The target was an HP0268 domain-containing protein from Sulfurimonas.

Target sequence: MDLKFARTDLDAKPKKADLAKLDAEVAKNDSIIFYFDRENSHKDLLELQDHYEAMGKSFYMSEVKYGLSDNDYMYQVHIMS

Starting nanobody, numbered sequentially along the chain: QLQLVESGGGLVQAGGSLRLSCTASGRFIVMGWFRQGPGKEREFVARIDWRGGTTYYADSVKGRFTISRDNAKNTLYLQMNSLKSEDTAVYYCAAQREGGFFEESDYGSWGKGTRVTVSS

Co-folded model of the target and the binder:
């Protein structure tokens, strides 16, 4: 899976969300929220969900708006122990 | 450029309390406080997820400091209780507009800082 963090500037290249570093942050926090870019595939986001649920974590994802257009959204992902 | 303006810094005796404010222009997904003590590197203090309200604290301030927000005023607060001389620092408000790992380098917007001095 090839995950990218959310951006609000369409001219910017989204930052990579390295899985090993995501895992390290999840291990340090009982509850943590990440924001992923709208251009991540649903397959990759479902693989991420499966990854954390296999570790016994709760995984909640929702679209959140950062602007007025229907396309001005990002994926808010809340991972809890 | 987005602007962050801190206020509320000052001189306070050990054991005392102080409340910092930071007024922001525009929208953010994360806001937080960092501080830089004399002769030290800048360090994380606390952050809040703007939409969800989940809070995170450095171990050195947990139980003494409370981060909060007022969405209507677009303002971040830091309530600092049981202050110690080690809390003497310039306190910086910082914000993320885009996703990241919440490291100092992931904060794209910074205030100029407000000085807090804790005397014995």
């Amino acid at each position: 899976m090839d995950l990218k963090f959310a951006r609000t500037d369409l001219d910017a290249k989204p930052k990579k969300a390295d899985l090993a570093k995501l895992d390290a942050e999840v291990a340090k926090n009982d509850s943590i929220i990440f924001y992923f870019d709208r251009e991540n595939s649903h397959k990759d986001l479902l693989e991420l969900q499966d990854h954390y649920e296999a570790m016994g974590k709760s995984f909640y994802m929702s679209e959140v708006k950062y602007g007025l257009s229907d396309n001005d959204y990002m994926y808010q992902v809340h991972i809890m122990s | 450029q987005l602007q962050l303006v801190e206020s509320g810094g000052g001189l306070v005796q050990a054991g005392g309390s102080l409340r910092l404010s930071c007024t922001a222009s525009g929208r953010f997904i994360v806001m937080g406080w960092f501080r830089q003590g004399p002769g030290k590197e800048r360090e994380f203090v606390a952050r809040i997820d703007w939409r969800g309200g989940t809070t995170y604290y450095a171990d050195s301030v947990k139980g003494r400091f409370t981060i909060s927000r007022d969405n209507a005023k677009n303002t971040l607060y830091l309530q600092m209780n049981s202050l110690k001389s080690e809390d003497t620092a310039v306190y910086y408000c910082a914000a993320q507009r885009e996703g990241g790992f919440f490291e100092e380098s992931d904060y794209g917007s910074w205030g100029k800082g407000t000085r807090v001095t804790v005397s014995s």

The structures and binding effects described here all came from prediction, not from measurement.

The first mutant carried G99M in the binder's CDR3, where glycine made a main-chain hydrogen bond with target A6. The mutation was computed to be favorable, and this became the parent sequence. Methionine kept the bond and lay against target F5, F34 and Y35. Covering those aromatic rings probably outweighed losses elsewhere, including the salt bridge from binder E103 to target K21.

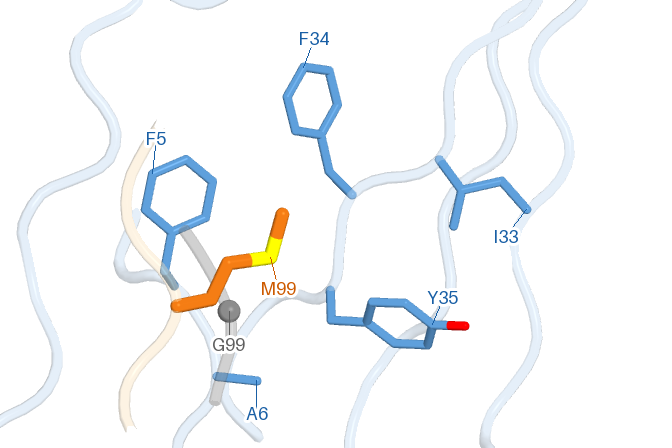
G99M, with the old side chain in gray, the new one in orange, and target F5, A6, F34 and Y35 in blue. In every panel, a dashed line is a polar contact in that particular model; the text follows the consensus of the predictions, so the two can differ.

R97G removed a CDR3 arginine whose backbone hydrogen-bonded to target T8. By the score, the mutant was far inferior to the parent sequence. No reliable binding orientation emerged. Glycine can make the same backbone bonds, so the arginine may have mattered for holding the loop in shape.

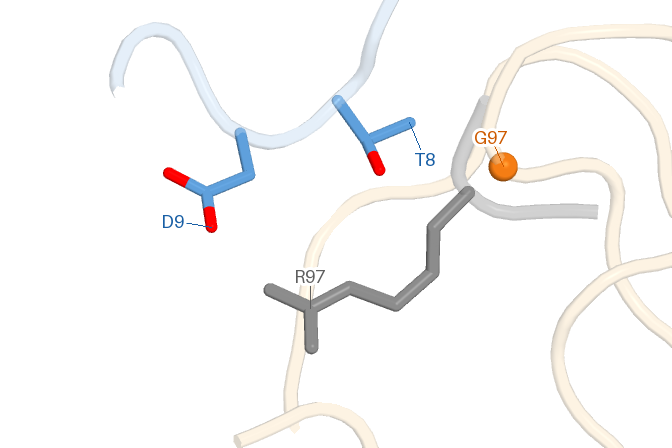
R97G beside target T8 and D9.

F101W enlarged the CDR3 ring that sat among target F5, A17 and the helix residues K21, L22 and E25. This was computed to be unfavorable. Tryptophan reached the same residues, so the contacts did not explain the result, although the larger indole may have fitted less comfortably.

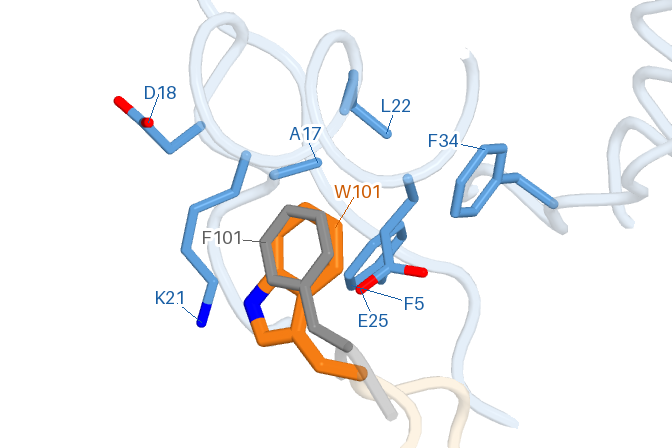
F101W among target F5, A17, K21, L22 and E25.

R51N/R97L/F101G changed the CDR2 arginine resting on target V64, the residue bonded to target T8 and the ring against the target helix. The combination came out far inferior by the score and could not be placed with confidence. Loss of the ring was a plausible cause, though either arginine replacement could have contributed.

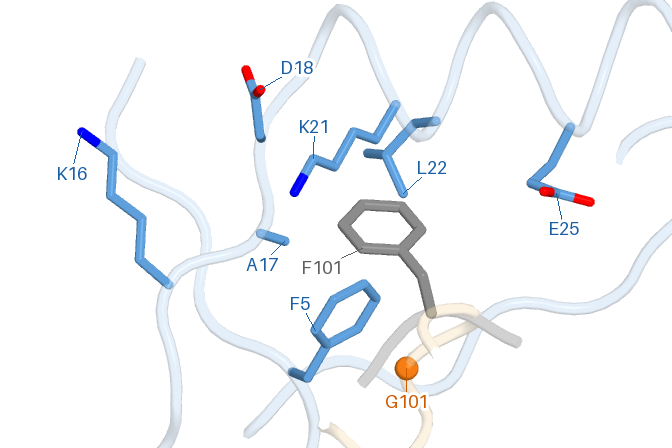
F101G from the triple mutant, with target F5, A17, K21 and L22.

R27W/Y56H/M99W involved all three binding loops. In the parent sequence, R27 touched target T8 and Y66, Y56 engaged target I32 and the I33 backbone, and M99 covered target F5, F34 and Y35. The computed effect was strongly unfavorable. The binder shifted, leaving W27 without a stable partner and H56 only grazing target S31. W99 met target A6, Y35 and M74 but lacked the main-chain bond, suggesting that the new side chains could not all fit the original orientation.

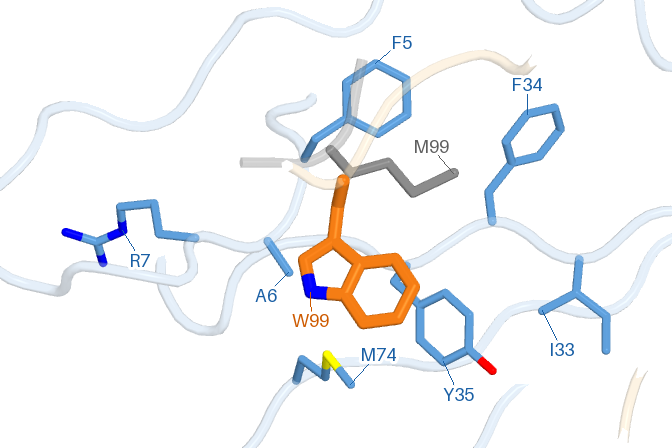
M99W with target F5, A6, Y35 and M74.

In R51Y/E98W/D106T, the original R51 lay on target V64, E98 lay on target R7 and A12 near the like-charged D9, and D106 brushed target K15. The mutant was far inferior by the score. With no dependable model of the complex, the cause remained unclear; any relief of charge repulsion was apparently outweighed.

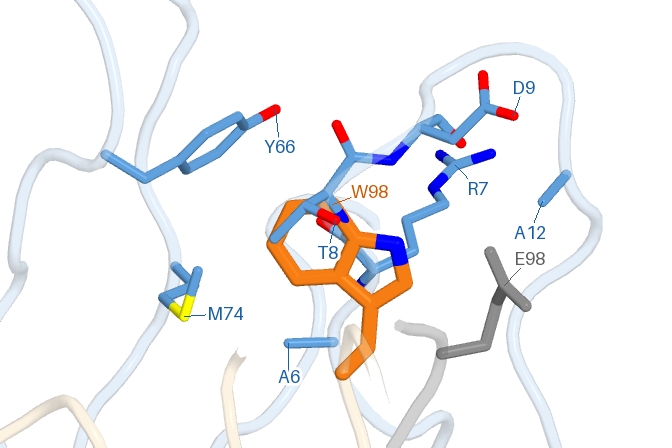
E98W laid onto the pose of the parent sequence, near target R7, D9 and A12.

F102S put a small polar side chain in place of the CDR3 phenylalanine that contacted target E25 and F34. It was computed to be highly unfavorable. Serine hardly reached E25 and made no contact with F34, which probably left hydrophobic target surface poorly covered.

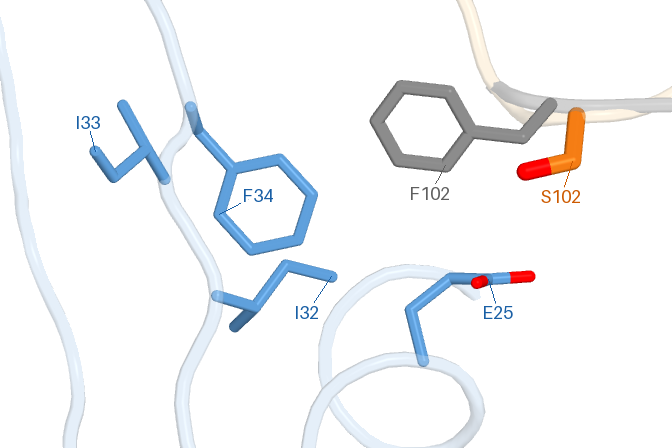
F102S near target E25, I32 and F34.

I29L/R97G/F101L altered the CDR1 isoleucine nestled among target A6, R7, T8, Y35 and M74, along with the CDR3 residues facing target T8 and the helix. The score placed it far below the parent sequence, and its binding geometry was uncertain. R97G had behaved similarly alone and could have been sufficient, so little could be inferred about either leucine.

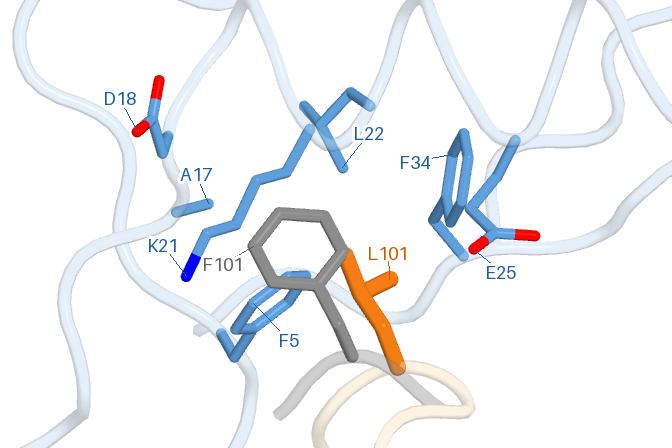
F101L with target F5, K21, L22 and F34.

I29P replaced the same isoleucine, which spanned the target's A6 to T8 loop, Y35 and M74. A large unfavorable effect was computed. Proline only skimmed target T8, and binder R27 and R97 each lost a backbone hydrogen bond to that residue. Its constrained ring probably both shortened the side chain's reach and distorted CDR1.

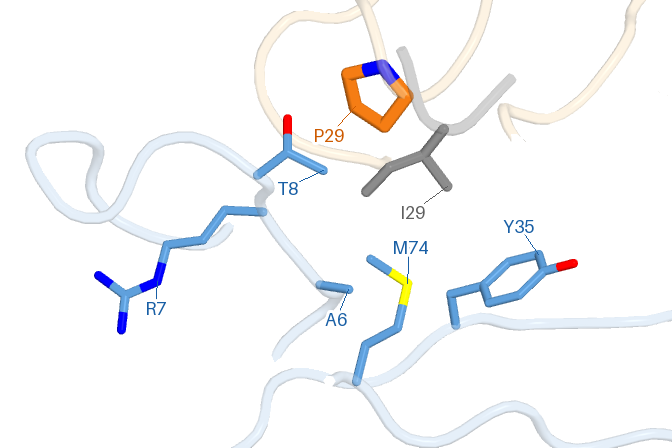
I29P among target A6, R7, T8, Y35 and M74.

T54W/G100D/F101I changed two lightly engaged residues, T54 near target I33 and G100 near target F5 and K15, together with the ring against the helix. This mutant proved far inferior by the score. W54 gained packing with target I33 and H78, and D100 formed a salt bridge with target K15, but I101 retained only target E25. The peripheral gains seemingly could not replace the phenylalanine's contacts.

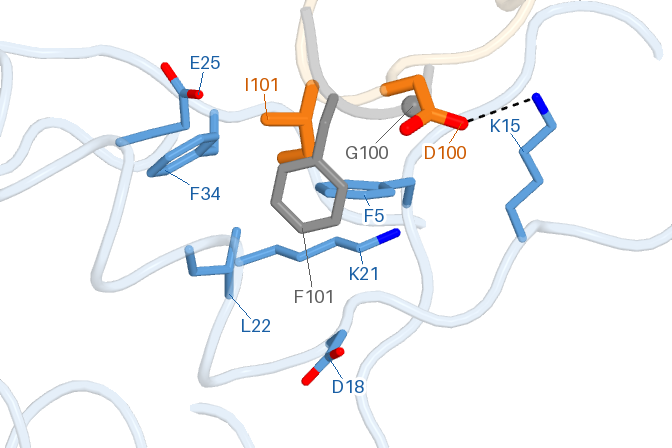
F101I and G100D with target F5, K15, K21 and E25.

M99E introduced a charge where methionine covered target F5, F34 and Y35 and bonded to the A6 backbone. The mutation was computed to be very unfavorable. Glutamate still touched target F5, A6 and Y35, but the main-chain bond was gone. Taking a carboxylate out of water beside aromatic rings was probably costly too.

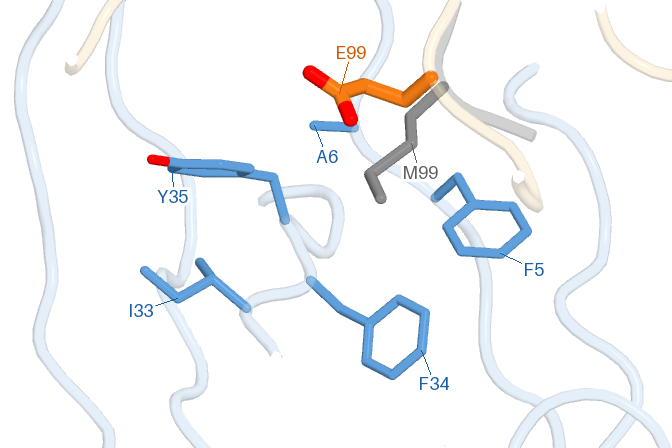
M99E beside target F5, A6, F34 and Y35.

D49W replaced the CDR2 aspartate that hydrogen-bonded to target Y35. By the score, the result was far inferior. Tryptophan lay against target I33 and Y35 and bonded to the I33 backbone instead. The small polar partner for the tyrosine may have been worth more than the added bulk.

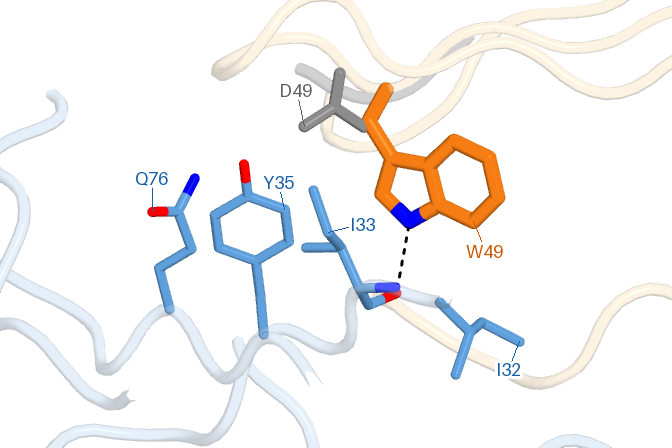
D49W near target I32, I33, Y35 and Q76.

I29L/R51F/M99G changed the isoleucine by the target's A6 to T8 loop, the arginine on target V64 and the methionine on the aromatic patch. The computed effect was about neutral, and the parent sequence was retained. L29 touched target Y35 and M74, F51 touched target Y35 and V64, and G99 kept the bond to target A6. Binder F101 and F102 gained contacts with target F34 and I32, respectively, perhaps offsetting the lost methionine packing and the lost bond from binder D49 to target Y35.

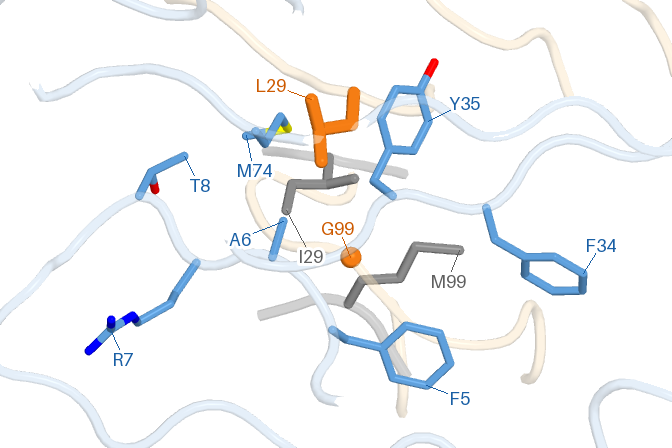
M99G and I29L with target A6, T8, Y35 and M74.

R97L/M99G/F101L was confined to CDR3, at the residues engaging target T8, the aromatic patch and the helix. It was computed to be strongly unfavorable. L97 kept part of the backbone bonding to target T8, G99 still bonded to target A6, and L101 reached target F5, K21 and L22 but no longer A17 or E25. The loop's hold seemed to have thinned in several places at once.

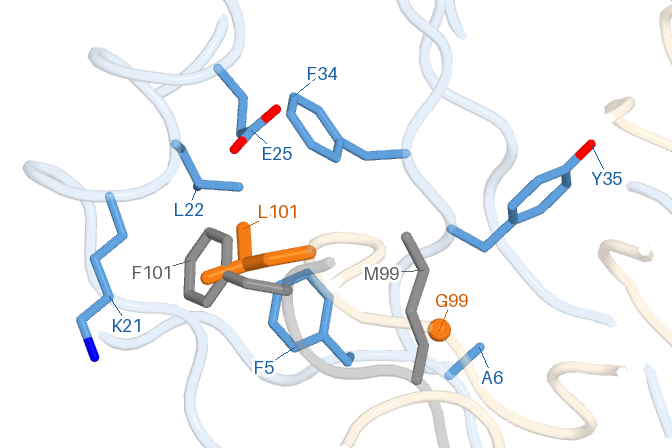
F101L and M99G with target F5, A6, K21 and L22.

F101L alone exchanged the ring among target F5, A17, K21, L22 and E25 for a branched aliphatic group. The mutant was far inferior by the score. Leucine contacted only target F5 and K21, suggesting that hydrophobicity was not enough without the length and flat face of phenylalanine.

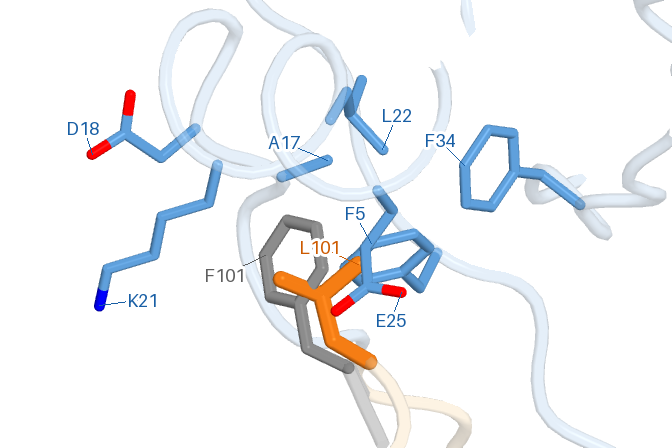
F101L as a single mutation, among target F5, A17, K21, L22 and E25.

F101G removed that side chain altogether from its place between target F5 and the helix. The computed outcome was highly unfavorable, and the binder had no well-defined position on the target. Taken with the leucine and tryptophan mutants, this pointed to F101 as an anchor with a narrow size preference.

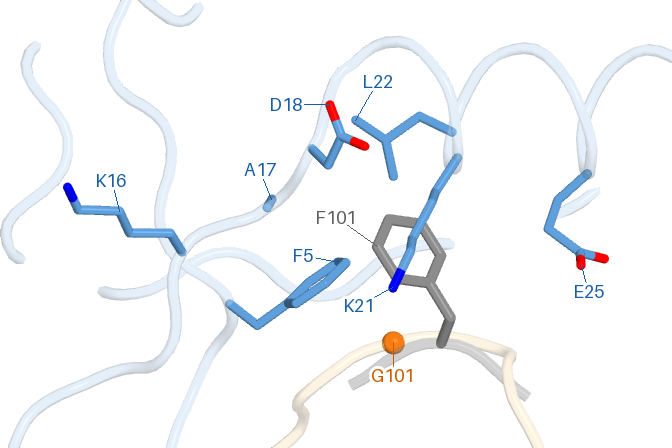
F101G as a single mutation, near target F5, A17, K21 and L22.

I29M/W50Y/G100Y altered the CDR1 isoleucine on the target's A6 to T8 loop, a CDR2 tryptophan on target V64, K65, Y66 and M74, and the glycine grazing target F5 and K15. It was inferior by the score. Y100 now rested on F5 and K15, but M29 kept only target T8, Y35 and M74, and Y50 only target Y66 and M74. The packing surrendered may have exceeded what was added.

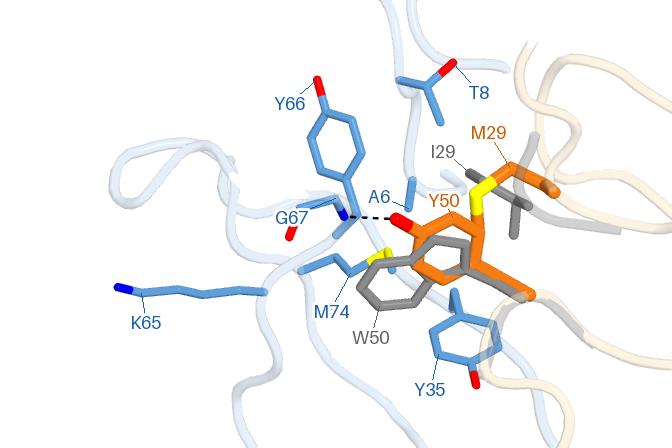
I29M and W50Y with target T8, Y35, Y66 and M74.

I29L/T54V/M99G combined changes at the isoleucine by the target's A6 to T8 loop, the CDR2 threonine just reaching target I33 and the methionine on the aromatic patch. The mutant was superior by the score and became the parent sequence. L29 settled against target Y35, Y66 and M74, V54 covered target S31 and I33, and G99 preserved the bond to target A6. Binder E98 also gained a salt bridge with target K15. Valine has a methyl where threonine has a hydroxyl, which plausibly suited target I33, but no mutant isolated that contribution.

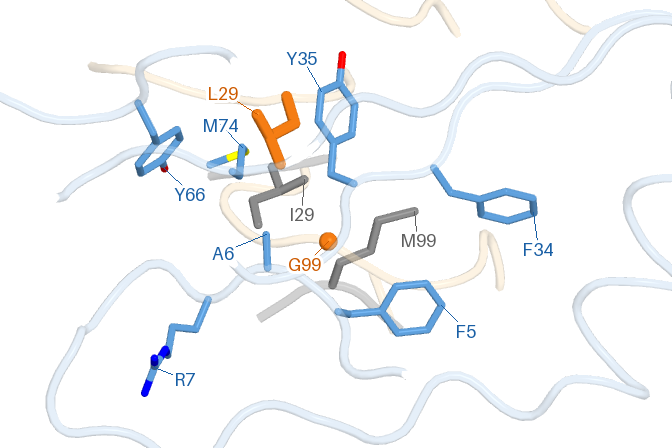
I29L and M99G with target A6, Y35, Y66 and M74.

D106G removed a CDR3 aspartate that, in the new parent sequence, formed a salt bridge with target K15. The score was essentially unchanged, and the mutation was not kept. Glycine made no lasting contact, and binder E98 lost its own bridge to K15. These charge pairs probably contributed little, as is common where water competes for them.

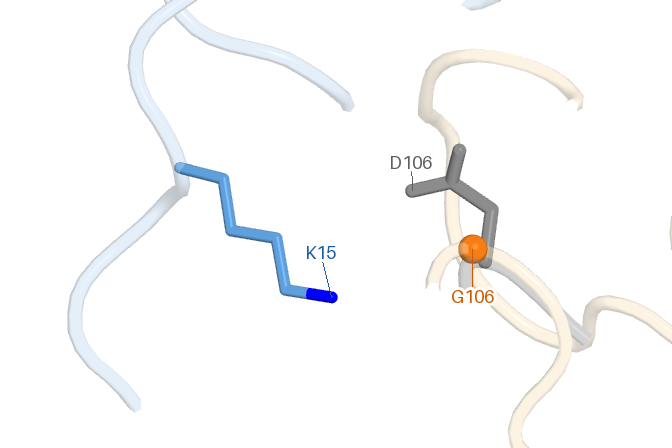
D106G beside target K15.

The best design overall was I29L/T54V relative to the start, with position 99 back at its original glycine. It was far superior to the starting nanobody by the score, and its interface was predicted with confidence.

Final sequence: QLQLVESGGGLVQAGGSLRLSCTASGRFLVMGWFRQGPGKEREFVARIDWRGGVTYYADSVKGRFTISRDNAKNTLYLQMNSLKSEDTAVYYCAAQREGGFFEESDYGSWGKGTRVTVSS

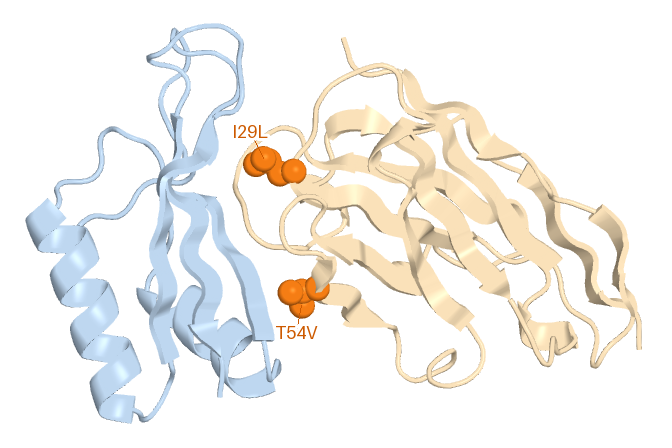
The whole final complex, with the target in pale blue, the binder in pale orange and the side chains of I29L and T54V as orange spheres.

Against this target, the predictions favored a pair of phenylalanines in CDR3. Binder F101 fitted among target F5, A17, K21, L22 and F34, while F102 covered target I32 and F34. Position 99 did best when its backbone bonded to target A6, as it did with glycine or methionine, and every mutant that replaced binder R97 fared poorly.

Around target Y35 and M74, the preference was for a branched aliphatic residue at binder position 29 and an aspartate at 49 to hydrogen-bond with the tyrosine. The best combination paired L29 and G99 with a small hydrophobic V54 on target S31 and I33, and retained binder R27, W50, R51 and Y56. The salt bridges to target K15 appeared dispensable. The changes to avoid in the binder, by these predictions, were shrinking or enlarging F101, a small polar residue at 102, a negative charge at 99, glycine at 97, proline at 29 and a bulky ring at 49.